Biochemist: The target is a DUF4351 domain-containing protein from Oscillatoriales.

Target sequence: MEESSFYQEIFEKGVQRGFQRGFQQGLQQALQRETSIILRLVRRRVGELEPTTEERIRALSITQWEDLAEALLDFSSPADLTAWLDNVN

Starting minibinder: SQEAVQLDIEIRFLWLDIYELLIQLKIAKDKGGSMSEKERREKLEIAEEKYDAAVDVYKQLKKTDASKELIELVKKMLKRARKRIDELAQ

Modelled complex:
């Protein structure tokens, strides 16, 4: 909930020029970095991803990315990734 | 606050660093010992160091205006990491 509340605060209260902009840029960079790390972990565990599977992973929330990282420890095959993604929807 | 967000982000990256090590350990275990015991212990040691650092940052996070919901989320993340480190240390 803090993740959702954090994002809502940024969008609902509007942007204080300069200060808010730097904070939003830092948040976006952190999200892009986390996405990159998650994709690296997935590829390490299951191998090369089809573009559509990659887009499904990129579309996940931060908590879903972290749930995926946890689940990766238990995957046995690439099919487990597809099954996991199907159950998130 | 910005401090709470920065600490949260730091914990998240430490947590992901731990899981990258855990996944490497899991892959090596699945391949029947492709990793030396020395390398395995070194990776576990780094994971422990990252976990300890994340706990220290979590203690700082609790001193901020972070919501109870965020603090509980981070606590659950650290509990998961602790369990998996213990599991792979066996």

Structural biologist: Nothing here has been measured; every structure and every effect on binding is a computed prediction.

Biochemist: Do Q2→L and L16→N, in the binder's first helix, undermine what the starting design does well?

Structural biologist: Yes, they are predicted to undermine it, so the starting design remains our reference, the best so far. L2 lies against the target's F19 and F23, as Q2 does. L16 rests on the target's E34 and I37, but N16 keeps only E34, and the binder's F13 and I23 lose the target's I37 and R44, respectively. A polar amide probably covers this partly greasy surface less well, though the two substitutions aren't separated.

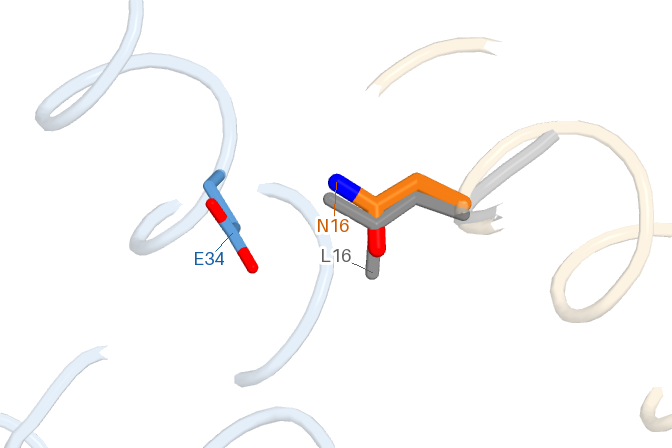
L16→N near the target's E34, with the old binder laid onto the new pose; in the close-ups, old side chains are gray, new ones orange and target residues blue. Each close-up shows one of several predicted models, with close polar atoms joined by dashes; the text goes by what most predictions agree on, which may be fewer bonds.

Biochemist: What verdict would you give W15→M with M77→S?

Structural biologist: Favourable; predicted binding goes up, and this mutant becomes the reference. On the first helix, M15 keeps the tryptophan's contact with the target's E66 but gives up A69. On the third, S77 hydrogen-bonds to E66, which methionine only leans against. A hydroxyl suits a carboxylate, so that may contribute, but contacts also rearrange along the first helix, and neither substitution can take sole credit.

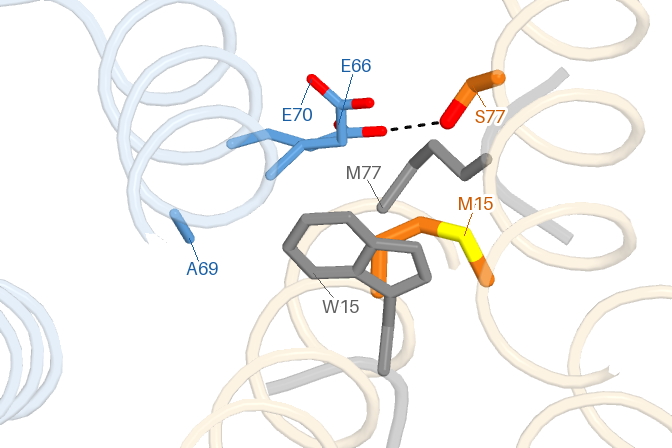
W15→M and M77→S with the target's E66, A69 and E70.

Biochemist: Can V5→T with D30→E be regarded as beneficial?

Structural biologist: Yes, the pair is predicted to help, and both are carried forward. V5 touches the target's I10 in the reference, whereas T5 has no steady partner. At the other end of the helix, E30 keeps aspartate's salt bridge to the target's R45. The binder's K26 switches from resting on the target's L73 to hydrogen-bonding with its backbone. Glutamate's extra reach might ease the charge pairing, but the contacts offer no clear explanation.

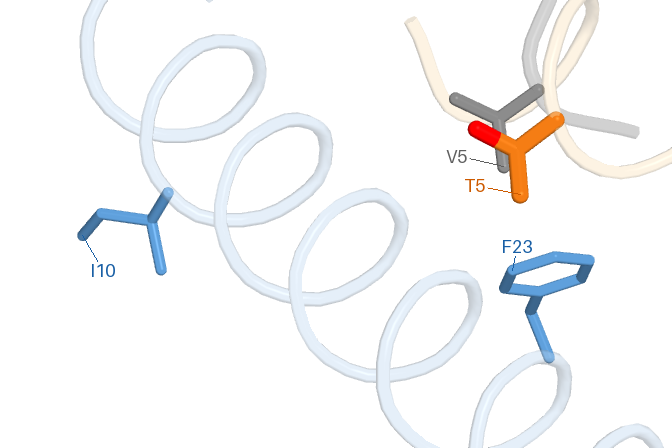
V5→T with the target's I10 and F23.

Biochemist: Rate T5→S with Y19→E as positive, negative or null for affinity.

Structural biologist: Strongly negative, most likely. The model finds no convincing way to dock this mutant, so I can't describe new contacts. In the reference, T5 has no regular partner, while Y19 lies across the target's A69, E70 and L73. I suspect the glutamate, which removes a broad ring and brings negative charge toward an acidic patch.

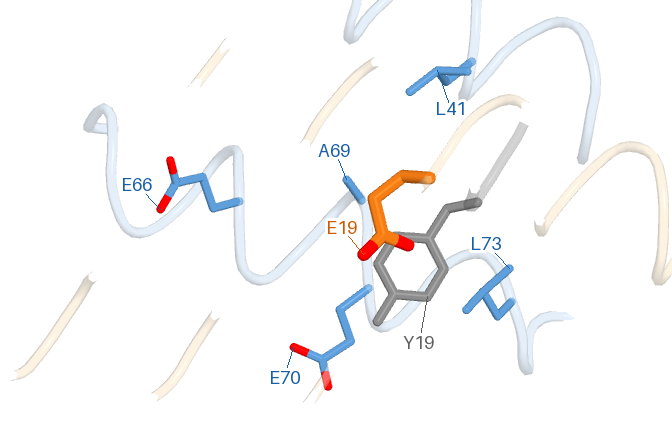
Y19→E with the target's L41, E66, A69, E70 and L73.

Biochemist: Is binding gained or reduced with R84→F, on the third helix?

Structural biologist: Greatly reduced, by prediction. Phenylalanine keeps the arginine's packing against the target's E70 and L73, but cannot replace its salt bridges to E70 and D74. The binder's R80 also loses its bridges to the target's E66 and D67. A few contacts appear elsewhere without compensating. Since this is a lone substitution, it makes a good case that positive charge matters here.

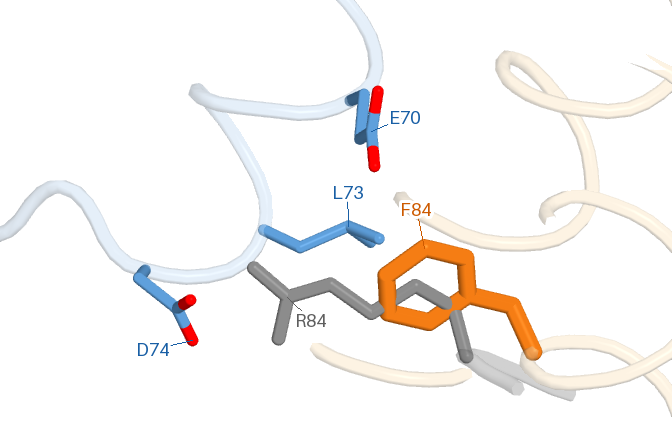
R84→F with the target's E70, L73 and D74.

Biochemist: True or false: relative to the reference, F13→Y with Y19→F would favour binding.

Structural biologist: False; they are expected to disfavour it heavily. F13 sits against the target's A30, E34 and I62. Y13 hydrogen-bonds to the backbone of A30, keeps E34 and trades I62 for R33 and I37, and the binder shifts. Its F19 touches the same three residues as the tyrosine does. Either hydroxyl change could be responsible, and the contacts don't say which. An added hydrogen bond is no guarantee of a better design.

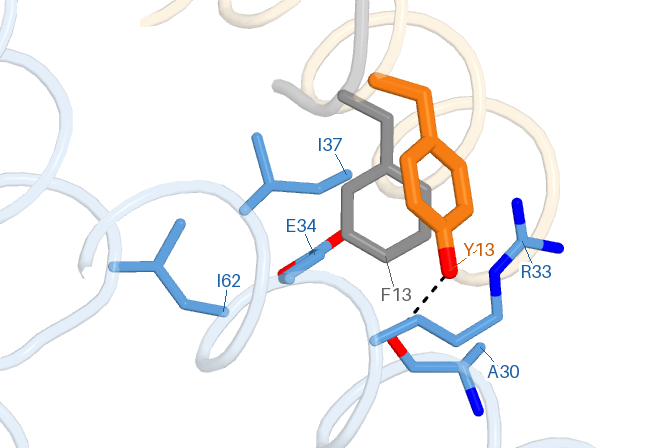
F13→Y with the target's A30, R33, E34, I37 and I62.

Biochemist: Does L70→I undermine the reference?

Structural biologist: No, it is predicted to keep pace, and the reference stays. Neither side chain at this third-helix position makes lasting contact with the target, so exchanging similar hydrophobic residues presumably changes little.

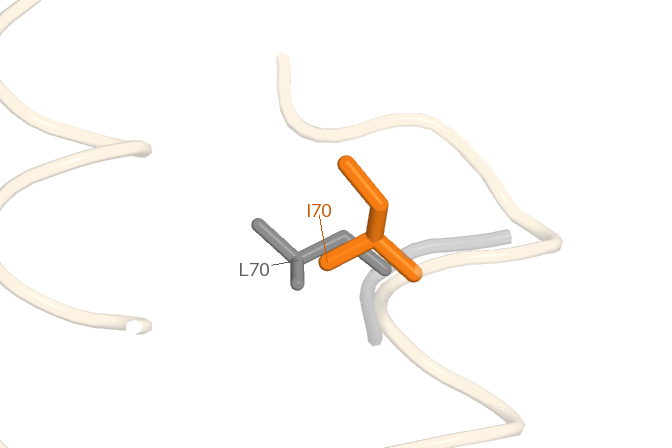
L70→I, with no target residue close enough to be drawn.

Biochemist: What is your verdict on Q2→Y with Q6→D?

Structural biologist: Neutral; predicted binding is about flat, and neither is kept. Q2 only grazes the target's F19, Q20 and F23, while Y2 settles against Q20. D6 touches the target's F23, as Q6 does. This tip of the binder seems tolerant of quite different chemistry.

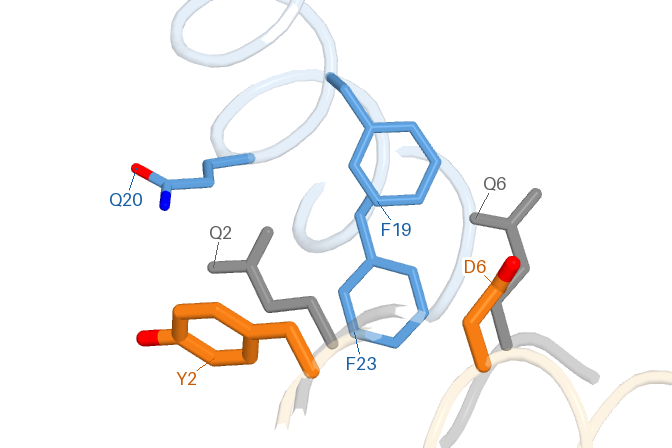
Q2→Y and Q6→D with the target's F19, Q20 and F23.

Biochemist: Would you call L16→V with K26→F beneficial?

Structural biologist: No, the prediction is strongly detrimental. L16 reaches the target's W65 in this reference, and the shorter valine meets E66 instead. K26, although close to the like-charged R45 of the target, hydrogen-bonds to the backbone of L73 and pairs with D74. F26 rests on R45 and can do neither. Lost reach and lost polar bonds are both plausible causes.

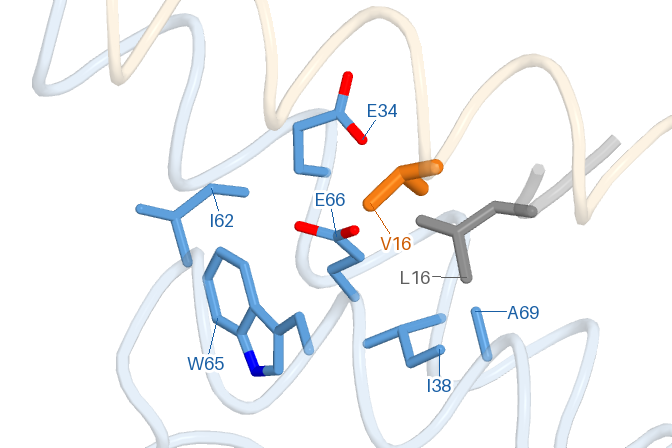
L16→V with the target's E34, I38, I62, W65, E66 and A69.

Biochemist: Positive, negative or null for affinity: R12→K with R80→Y?

Structural biologist: Negative, most likely. K12 still lies along the target's I62 and T63 but misses the arginine's salt bridge to E66. Y80 stays against the target's E70 while forfeiting the bridges to E66 and D67, and the binder's R84 lets go of E70 too. I infer that packing alone is a poor exchange for charge pairing on this acidic stretch.

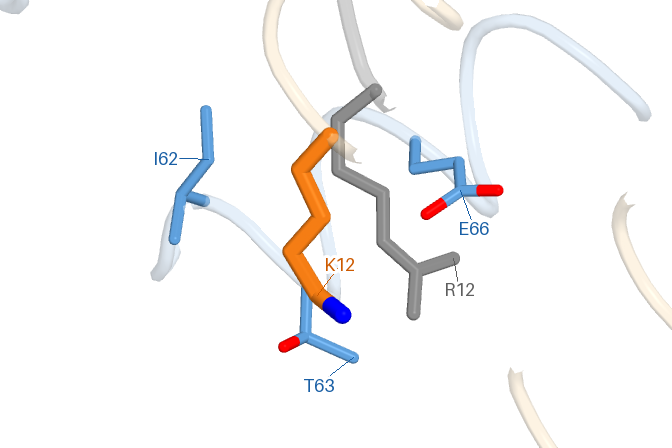
R12→K with the target's I62, T63 and E66.

Biochemist: Is binding gained or reduced with R12→Y and E30→Y?

Structural biologist: Sharply reduced, in the prediction, with no reliable placement of the binder. In the reference, R12 pairs with the target's E66 and E30 with its R45. Tyrosines remove both charges, which may loosen two widely spaced anchors at once.

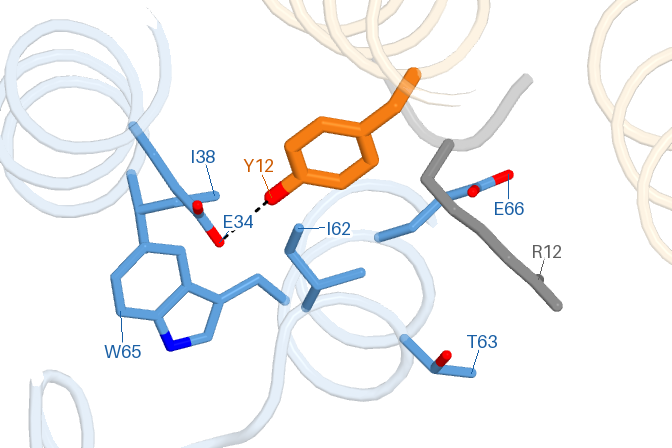
R12→Y with the target's E34, I38, I62, T63, W65 and E66.

Biochemist: True or false: R12→L with E30→Y would favour binding.

Structural biologist: False; modelled binding falls a long way. The binder shifts, L12 touches the target's I62 and E66 without a salt bridge, and Y30 finds no stable partner in place of R45. This mutant and the previous one share Y30, but both also lack R12, so the blame can't be assigned.

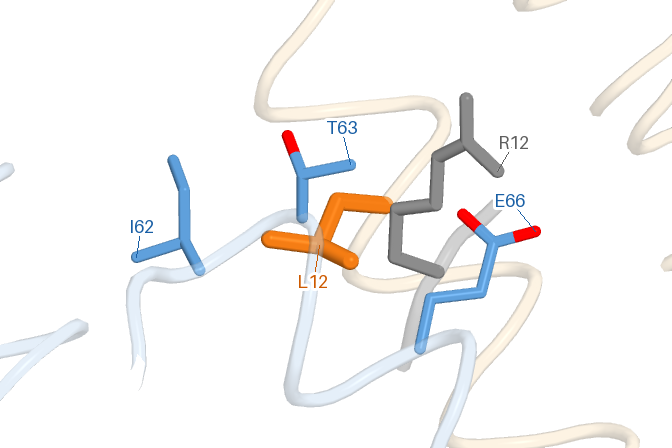
R12→L with the target's I62, T63 and E66.

Biochemist: Do I9→V and M15→A undermine the reference?

Structural biologist: No, predicted binding holds roughly level, and the reference is unchanged. V9 still meets the target's L27, and A15 still meets its E66. Smaller side chains preserve the same partners, suggesting that neither position needs much bulk.

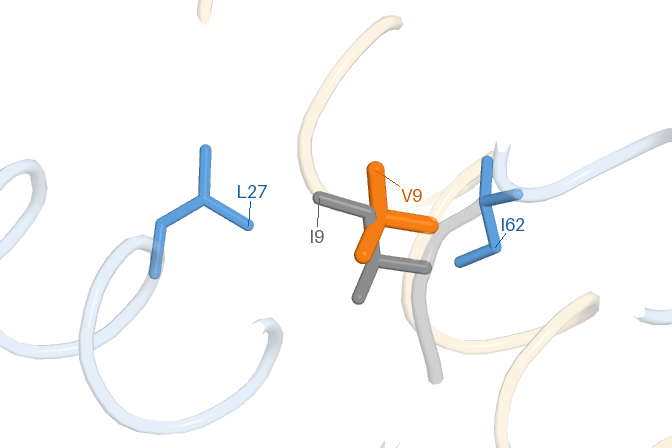
I9→V with the target's L27 and I62.

Biochemist: What verdict would you give V74→R?

Structural biologist: Favourable; computed binding rises, and this is the new reference. Valine at this third-helix position has no steady hold on the target, but the long, positive arginine reaches its E66 and forms a salt bridge. The pose adjusts: the binder's R12 leaves the target's E66 and T63 and pairs with E34, while I9 moves from the target's L27 to A30. The gain belongs to this one substitution, probably because the two arginines now engage separate glutamates.

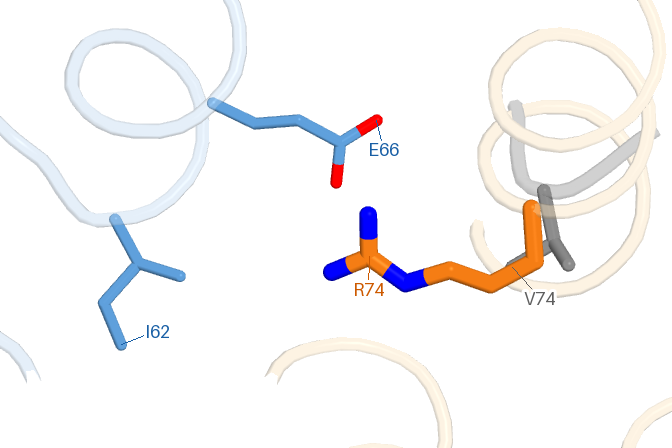
V74→R with the target's I62 and E66.

Biochemist: Can Y19→I be regarded as beneficial?

Structural biologist: No, it is predicted to be detrimental. Of the tyrosine's target partners, A69, E70 and L73, isoleucine retains only A69. Salt bridges reshuffle, the binder's S77 loses its hydrogen bond to the target's E66, and I27 slips off the target's R45. Being hydrophobic is apparently not enough here; the ring's breadth seems to matter.

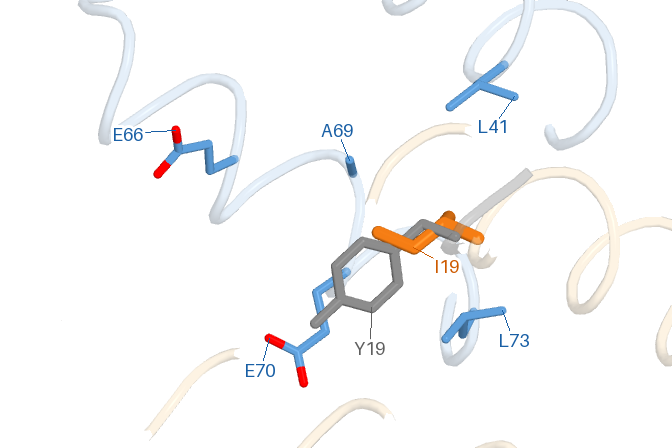
Y19→I with the target's L41, E66, A69, E70 and L73.

Biochemist: How would you rate K26→M with I27→Y for affinity?

Structural biologist: Very negative, most likely. Methionine removes the like charge beside the target's R45, but also the hydrogen bond to the backbone of L73, and merely brushes both residues. I27 nestles against the target's R44 and R45, whereas Y27 makes no consistent contact. Any relief from repulsion seems outweighed by the lost grip at these two positions.

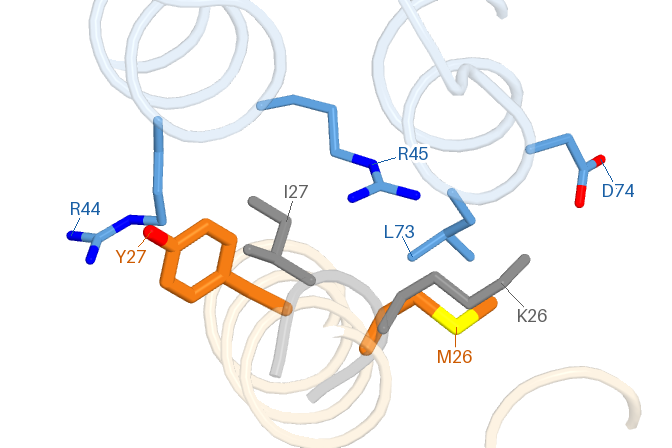
K26→M and I27→Y with the target's R44, R45, L73 and D74.

Biochemist: Is binding gained or reduced with R12→N and S77→V?

Structural biologist: Reduced, according to the model. N12 hydrogen-bonds to the target's E66 and the backbone of I62, and still touches E34, but the salt bridge to E34 is gone. V77 has no hydroxyl to bond with E66 and scarcely reaches it. The new hydrogen bonds apparently don't repay those losses, though either substitution could dominate.

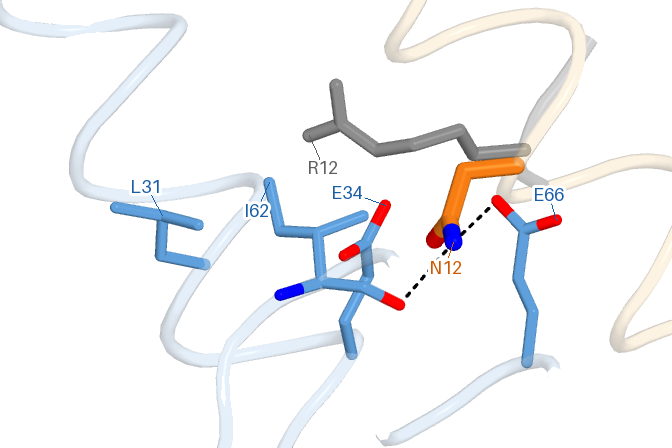
R12→N with the target's L31, E34, I62 and E66.

Biochemist: Which design comes out best overall?

Structural biologist: The one carrying V5→T, W15→M, D30→E, V74→R and M77→S. It is predicted to bind far better than the start, with a confidently modelled interface.

Final sequence: SQEATQLDIEIRFLMLDIYELLIQLKIAKEKGGSMSEKERREKLEIAEEKYDAAVDVYKQLKKTDASKELIELRKKSLKRARKRIDELAQ

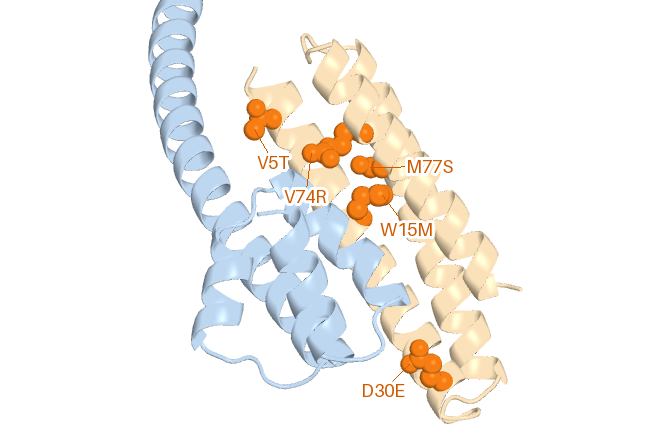
The whole final complex, with the target pale blue, the binder pale orange and the side chains that differ from the start as orange spheres.

Biochemist: So what does this target want from a binder?

Structural biologist: The predictions favour a hydrophobic stripe on the first helix, flanked by complementary charges. The binder's F13 and L16 cover the target's surface around E34 and I37, Y19 spans its A69, E70 and L73, and I23 and I27 fit against its R44 and R45. Acidic E20 and E30 pair with the target's R40, R44 and R45, although positions 20 and 23 are never varied here.

The target's acidic residues favour arginines: R12 for E34, R74 for E66, R80 for E66 and D67, and R84 for E70 and D74. Hydrogen-bond donors also seem to suit, with S77 bonding to the target's E66 and K26 to the backbone of its L73. Binder positions 2, 6, 9, 15 and 70 look more forgiving.

Single substitutions argue most clearly for arginine at 74 and against phenylalanine at 84 or isoleucine at 19. With less certainty, the paired ones advise against shortening L16, putting an acid at 19, adding a ring at 27, or trading the charged side chains at 12, 26, 30 and 80 for neutral ones.